A phenylalanine sits at the end of a strand in this bacterial SRPBCC family protein, next to a short glycine-serine loop. The neighboring strands mix nonpolar side chains with glutamates and arginines, and a helical minibinder of 64 residues is modelled against this surface. All structures and binding effects here are computed, not measured, and the predictions may be mistaken.

Target sequence: MTDVLIVDEVGCAADRVPELLSAVLKAQPGGEASGYYRLEVPFEELGLPDVGEFSRRVDVRLGTPQSRPVFGSLNELRIPLSWEVPGHAAFPVFEGFLEVTPLAQQRSQLTVAGAYRPPGGPVGAAFDAAIGHRIAEATIRHFLSGLRHAIEARAVS

Starting binder: MSKEELKEIAREAFKKMSKEEAQKSFVFMKRIAAYNYSNSDFLNDFGEAFAEAYIEWLEEKRKR

Folding the sequences together gives this model.
Amino acid sequence: MTDVLIVDEVGCAADRVPELLSAVLKAQPGGEASGYYRLEVPFEELGLPDVGEFSRRVDVRLGTPQSRPVFGSLNELRIPLSWEVPGHAAFPVFEGFLEVTPLAQQRSQLTVAGAYRPPGGPVGAAFDAAIGHRIAEATIRHFLSGLRHAIEARAVS
Amino acid sequence: MSKEELKEIAREAFKKMSKEEAQKSFVFMKRIAAYNYSNSDFLNDFGEAFAEAYIEWLEEKRKR
């Protein structure tokens, strides 16, 4: 298990993020209740040899958003976030939170924090712990960037 | 220590950080503040000053 903390910014109000995120996930095929998303491991960004496509559609689950105070009167949303690929032990799993912190009227900070299990458990760890950690961070950064762009496209319209 | 003095301290700290370092520092600080938000006027004042300085610093970075 590898702890991860990845941060991005999104150009919309924090209180719009839950509905826009839900719409993004529902737009995926078969994604009404739990949502699906094609998750890709960015081997090229890591400088690794092309070992073929390592991507899968994952079952992305969102929990109930929870509002909590953080700085004086500032509140943030915490949204339970997880994914897995049932029956495919070689593909990574994640369990944690998406935190949405207001920065301005039309800007929010997105933080993905939690635990990431590399592919195949002990087999995945044999890839080299340093590479496994880099894969985890790059994969989540790639995922979060895709969600950000999709959210922003919907926020404008 | 006044809230303005706390804010200036945070501004100087952010000048020495990369964007990633500043973002991670902000996440760390908001978690400490959330854990203790109702227990200390100092922590509330410092948290607000820190957040204000962070938001200003982000706005300055975006303009460049």

The phenylalanine is the target's F71. The binder approaches it and the surrounding strands with its second and third helices and the loop between them. Every substitution is in the binder, and each variant is compared with its parent, the best design up to that point.

## Variant 1: V27Y/K30N

Put simply, V27Y/K30N is predicted to make the binder stick less tightly. In the parent, helix 2 places V27 against target L5 and T111, while K30 lies along target V70 and F71 and forms salt bridges with target E76 and E99. Asparagine is short and uncharged, and tyrosine may crowd the valine's space. The variant has no reliable pose, so these explanations are inferences.

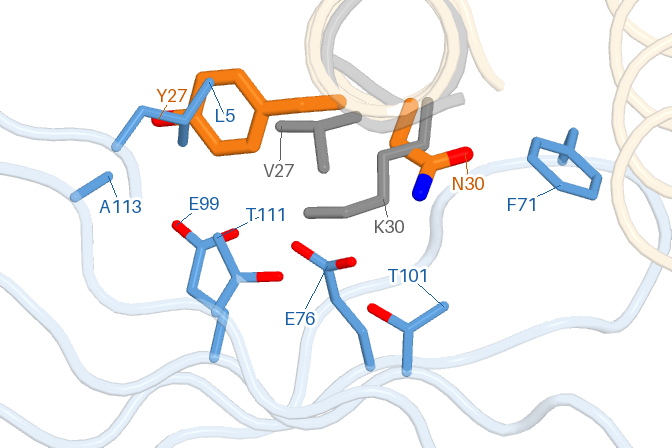
K30N and V27Y near target L5, E76, E99 and T111, with old side chains gray, new ones orange and target residues blue. In every panel, a dashed line is a polar contact in that particular model; the text follows the consensus of the predictions, so the two can differ.

## Variant 2: F26A/V27R

Versus the parent, F26A/V27R is probably a much weaker binder. The F26 ring rests against target F71, T101 and Q109. Alanine would remove most of that surface, and arginine would bring a charge beside the nonpolar target L5. Either could explain why no convincing complex forms in the model.

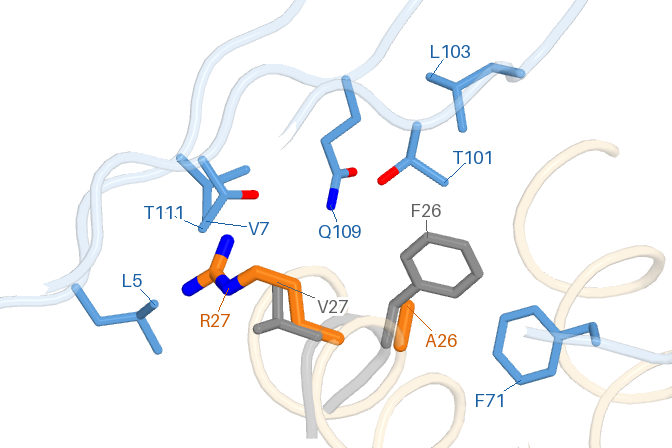
V27R and F26A, laid onto the parent's pose, near target L5, F71, T101 and T111.

## Variant 3: K19Y/E20D/F26N

The predicted interaction between the target and K19Y/E20D/F26N suffers badly. Tyrosine cannot replace the salt bridge from K19 to target E9, and asparagine is a small, polar stand-in for the F26 ring. E20 has no steady contact to lose. With the pose uncertain, the damage cannot be assigned to one substitution.

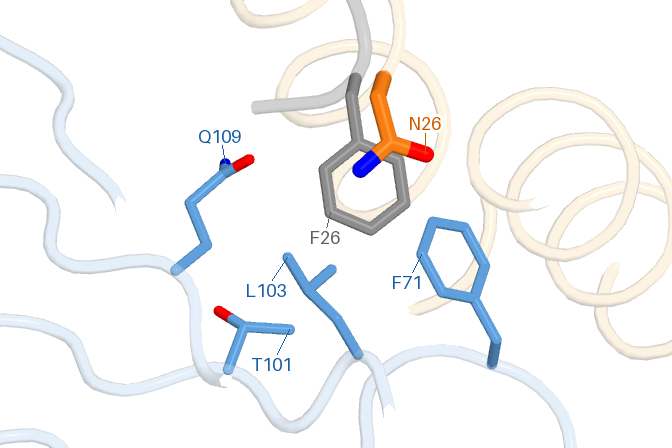
F26N, laid onto the parent's pose, near target F71, T101 and Q109.

## Variant 4: K30N/R31F

K30N/R31F is predicted to be far weaker than the parent, and its placement is unresolved. K30 pairs with target E76 and E99, and R31 also pairs with that E99. Removing both positive charges plausibly leaves these glutamates without partners.

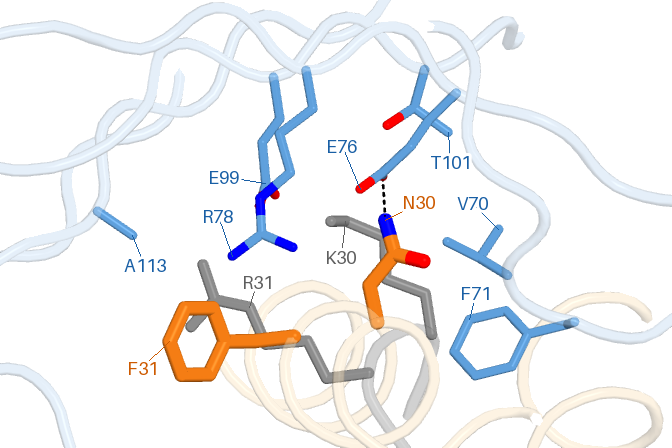
K30N and R31F near target V70, E76 and E99.

## Variant 5: R31M/E48D/Y54R

The computed outcome of R31M/E48D/Y54R is a large loss of binding, with no dependable pose. Methionine gives up the salt bridge to target E99. On helix 3, aspartate shortens a side chain that touches target G72, and arginine replaces a tyrosine hydrogen-bonded to target Q109. Any of these may contribute.

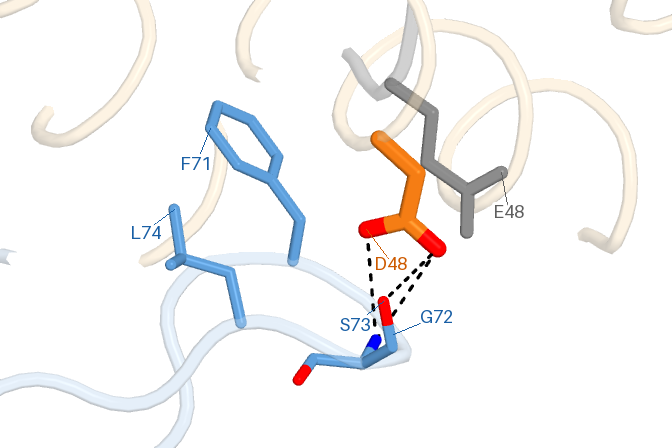
E48D near target F71, G72, S73 and L74.

## Variant 6: F26M/M29K

F26M/M29K is expected to make the binder hold the target far less tightly. Both original side chains touch target F71. Methionine keeps position 26 nonpolar but lacks a flat ring, and lysine puts a charge beside the target's aromatic side chain. Poorer nonpolar packing is a reasonable guess, though the model settles on no pose.

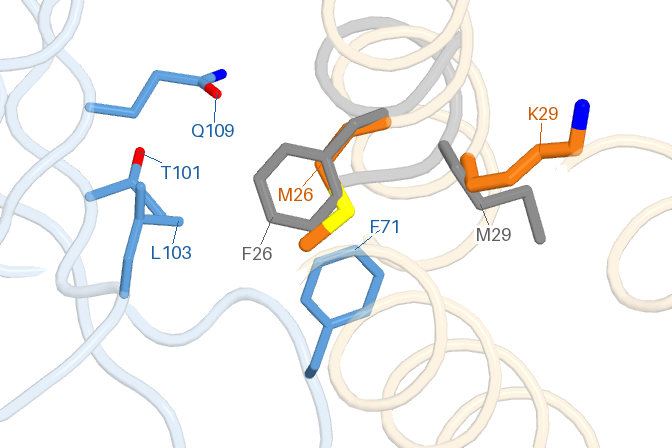
F26M and M29K, laid onto the parent's pose, near target F71, T101 and Q109.

## Variant 7: L58V/R62N

L58V/R62N is probably about as good a binder as the parent. Valine keeps the leucine's contact with target L103 but no longer reaches target E9. Asparagine still touches target R107, without the arginine's like charge. The effects may be small or may cancel, and the parent is retained.

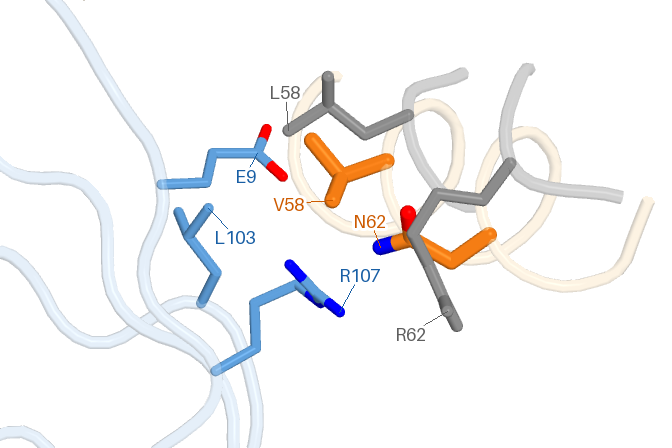
L58V and R62N near target E9, L103 and R107.

## Variant 8: F26R/V27T/K30N

The modelled interaction with F26R/V27T/K30N suffers severely, and no trustworthy pose emerges. Arginine replaces the ring beside target F71, threonine adds a hydroxyl near target L5, and asparagine removes the charge facing target E76 and E99. This face of helix 2 seems to tolerate such combined changes poorly.

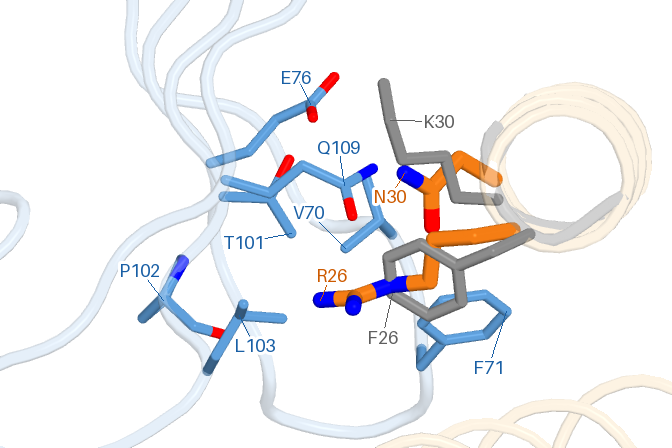
K30N and F26R, laid onto the parent's pose, near target F71, E76, T101 and Q109.

## Variant 9: A33G/W57Y

Against the parent, A33G/W57Y is predicted to be stronger. A33 rests on target F71, whereas glycine only grazes target V70 and F71. Position 57 makes no steady contact with either side chain.

The surrounding contacts shift. Binder N44 gains a hydrogen bond to the backbone of target G72, A34 meets target R68, and K30 moves away from target V70 and near the like-charged R68. Binder F26 loses touch with target F71 and Q109. Removing a methyl group may let the helix settle differently, but the contacts do not clearly explain the gain. Both substitutions are carried forward.

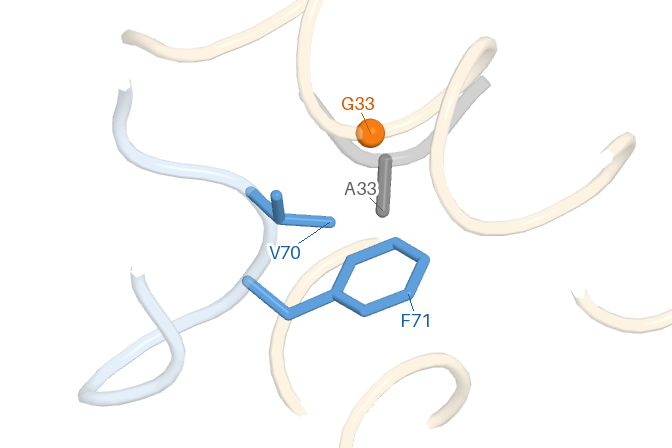
A33G near target V70 and F71.

## Variant 10: M29V/A51Y

The predicted outcome of M29V/A51Y is a gain in binding. Valine preserves the methionine's contact with target F71. A51 has no steady contact in this parent, but tyrosine reaches target F71, L74 and P102 and hydrogen-bonds to that proline's backbone. A ring tipped with a hydroxyl suits such a nonpolar patch with an available backbone group, making it the likelier contributor, although it is not tested alone.

Binder F26 also regains target Q109, N44 touches target F71, and A34 forms a backbone hydrogen bond with target V70. This variant becomes the parent.

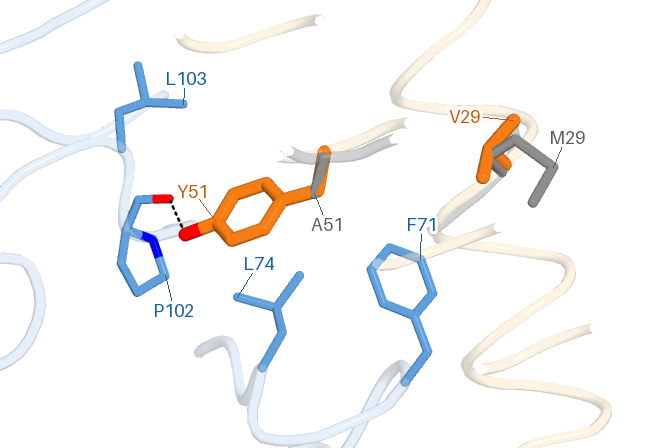
A51Y and M29V near target F71, L74 and P102.

## Variant 11: K30D/A34M

Put simply, K30D/A34M is predicted to loosen binding greatly. Aspartate would turn the attraction to target E76 and E99 into repulsion. Methionine adds length where A34 touches target R68 and bonds to the backbone of target V70. The charge reversal is the more obvious suspect, but there is no reliable pose to check.

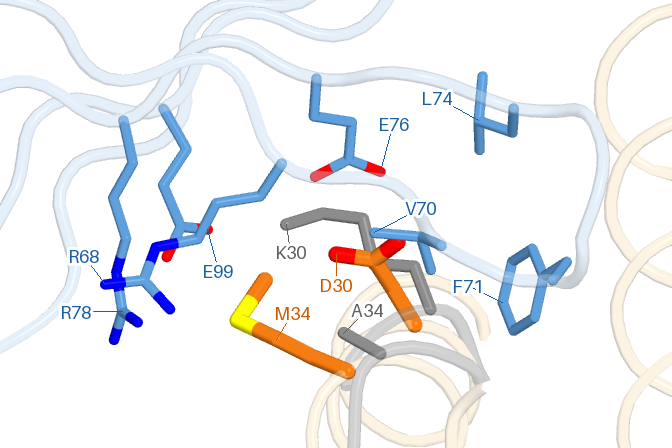
K30D and A34M near target R68, V70, E76 and E99.

## Variant 12: F26H/E48K

Versus the parent, F26H/E48K is probably a far weaker binder, with no settled pose. Histidine offers target T101 and Q109 a smaller, more polar ring. E48 touches target G72 and hydrogen-bonds to the backbone of target S73; lysine cannot accept a hydrogen bond as a carboxylate can. Either change could be costly.

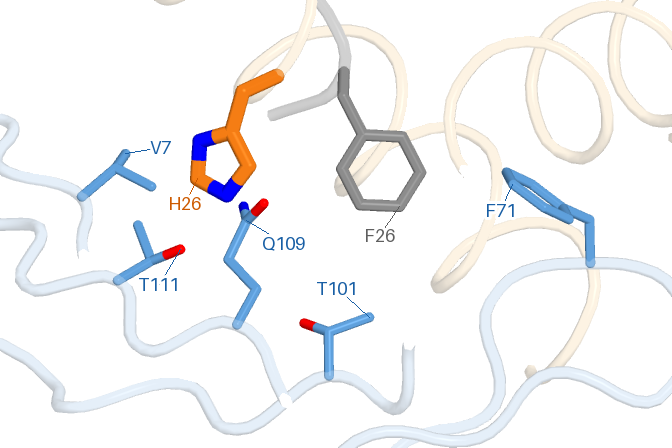
F26H, laid onto the parent's pose, near target F71, T101 and Q109.

## Variant 13: G33A/Y54R

The predicted interaction with G33A/Y54R suffers heavily, and the binder's position becomes uncertain. Alanine restores the methyl group near target V70 and F71. Arginine removes a ring that lies against target L103 and Q109 and hydrogen-bonds to the latter. Y54R also appears in variant 5, which casts suspicion on it without isolating its effect.

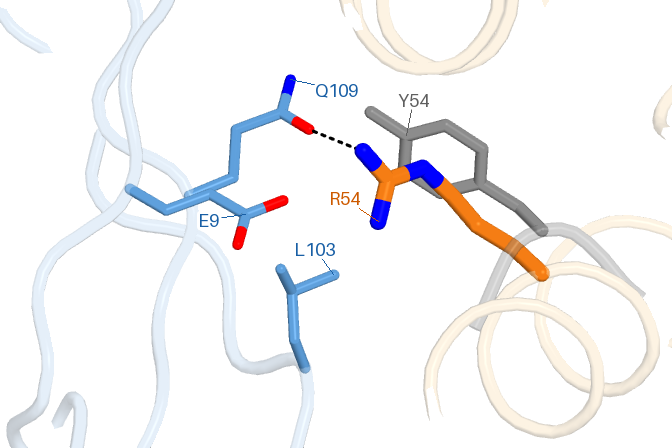
Y54R near target E9, L103 and Q109.

## Variant 14: R31Y/A34I/Y35A

R31Y/A34I/Y35A is computed to be stronger than the parent. By now R31 only brushes target A113, whereas tyrosine lies against target E99 and hydrogen-bonds to it. Isoleucine keeps the alanine's contact with target R68 and backbone bond to target V70, and adds packing against that valine. Position 35 makes no steady contact before or after, while binder Y37 gains a hydrogen bond to the backbone of target G72.

A closer fit at positions 31 and 34 plausibly explains the gain. All three substitutions pass into the new parent.

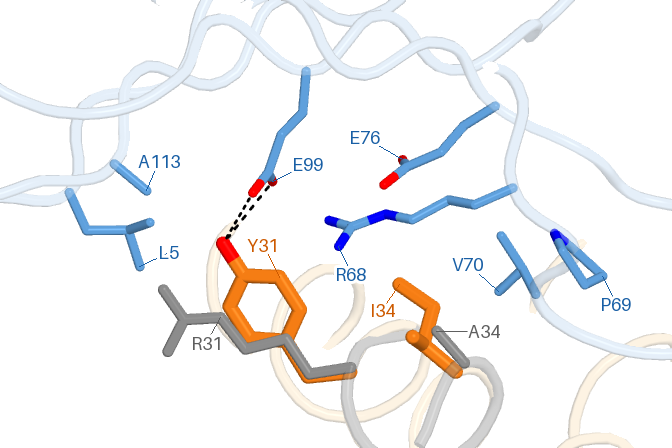
A34I and R31Y near target R68, V70 and E99.

## Variant 15: I34R/L58I

The expected outcome of I34R/L58I is a loss of binding. Arginine forms salt bridges with target E76 and E99, but it gives up the isoleucine's packing and backbone bond at target V70 and approaches the like-charged target R78. I58 makes only glancing contact with target E9 and L103, where leucine fits closely. Binder F26 loses target Q109, and Y37 loses its bond to target G72. The new salt bridges apparently do not repay these losses.

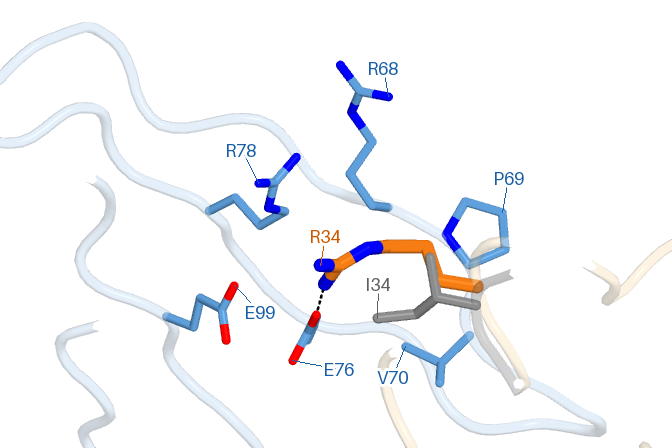
I34R near target V70, E76, R78 and E99.

## Variant 16: K30R/L43I/R64Q

With K30R/L43I/R64Q, the binder is predicted to stick about as tightly as before. Arginine keeps the salt bridges to target E76 and E99, touches target V70, and adds hydrogen bonds to target T101 and T111. Position 43 still just skims target F71, and position 64 has no steady contact. Lost contacts from binder F26 to target Q109 and from Y37 to target G72 may offset the additions. The parent stays.

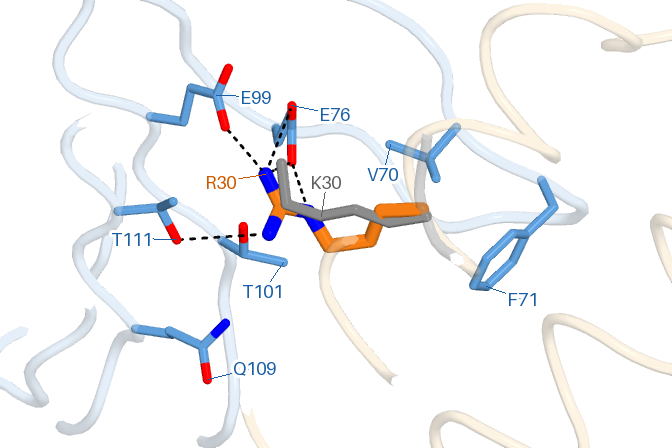
K30R near target E76, E99, T101 and T111.

## Variant 17: Y31E/Y37W

Y31E/Y37W is probably a weaker binder than the parent. Glutamate gains a salt bridge with target R68, but loses the tyrosine's hold on target E99 and sits near the negative charges of target E76 and E99. In the binder's loop, Y37 touches target P69, V70 and F71 and bonds to the backbone of target G72; tryptophan retains only the proline contact. Both repulsion and lost packing could contribute.

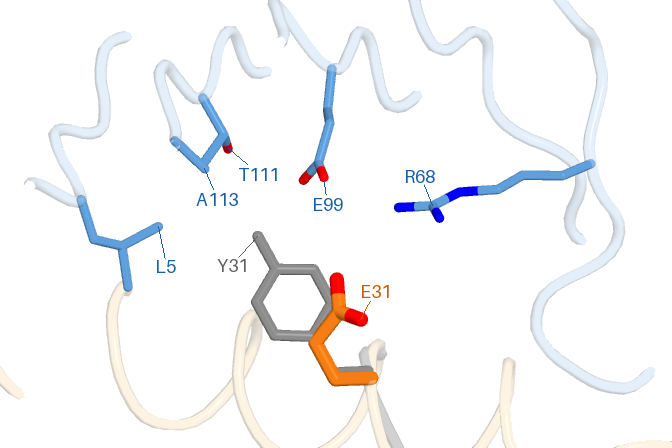
Y31E near target R68 and E99.

## Variant 18: K30R/I55V

The modelled interaction with K30R/I55V is essentially unaffected. Arginine again preserves the salt bridges and adds hydrogen bonds to target T101 and T111, while binder F26 again loses target Q109. Valine touches target L103 as isoleucine does. The extra hydrogen bonds bring no evident advantage, and the parent is kept.

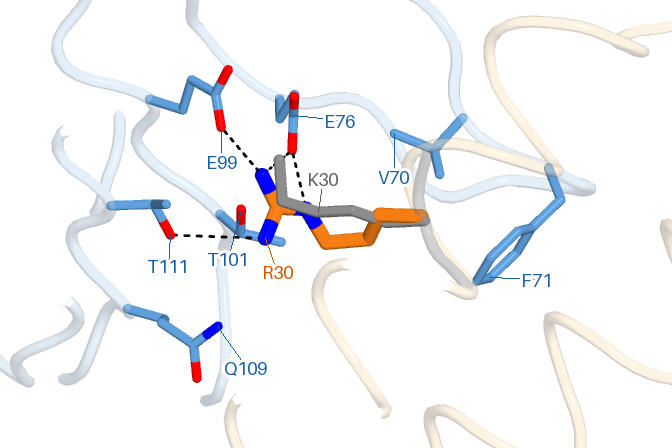
K30R near target V70, E76, E99, T101 and T111.

## Variant 19: D41K/I55V

D41K/I55V is predicted to be roughly equivalent to the parent. Position 41 has no steady target contact with either charge, which probably explains why the reversal is tolerated. Valine maintains the contact with target L103, and binder Y37 loses its bond to target G72 without apparent cost. Neither substitution is kept.

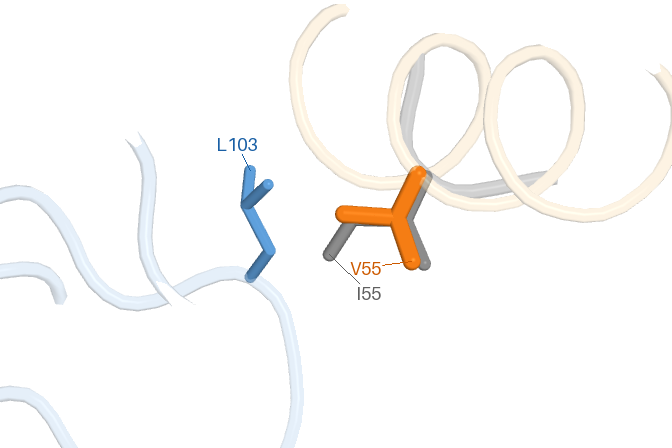
I55V beside target L103.

## What the target favors

The best design is variant 14, which carries M29V/R31Y/A33G/A34I/Y35A/A51Y/W57Y. It is predicted to bind far better than the starting binder, and its interface is modelled with confidence.

Final binder: MSKEELKEIAREAFKKMSKEEAQKSFVFVKYIGIANYSNSDFLNDFGEAFYEAYIEYLEEKRKR

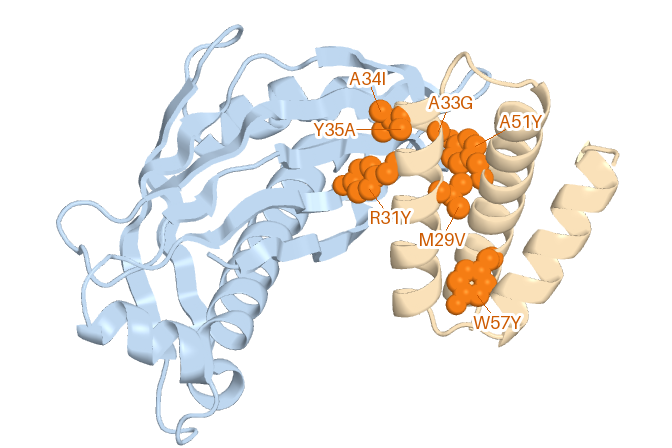
The final complex, with the target pale blue, the binder pale orange and side chains that differ from the start as orange spheres.

The predictions favor surrounding target F71 with nonpolar and aromatic side chains, here binder V29, Y37 and Y51, with glycine at 33 and isoleucine at 34 beside target V70. Tyrosines at 31, 37, 51 and 54 combine packing with hydrogen bonds, while binder N44 and E48 engage the backbone of the target's G72 and S73.

They also favor a long, positive side chain at binder position 30, either lysine or arginine, facing target E76 and E99. Binder F26 and V27 cover the strands around target T101 and L5, and every variant replacing either is predicted to be weaker, though always with other substitutions present. On helix 3, aliphatic residues at 55 and 58 suit target L103, and valine appears acceptable at either.

The models argue against neutral or acidic residues at binder position 30, an acid at 31, arginine at 54, and trading close packing at 34 or 37 for an isolated salt bridge or a bigger ring. Because the substitutions come in groups, these preferences remain inferences about combinations.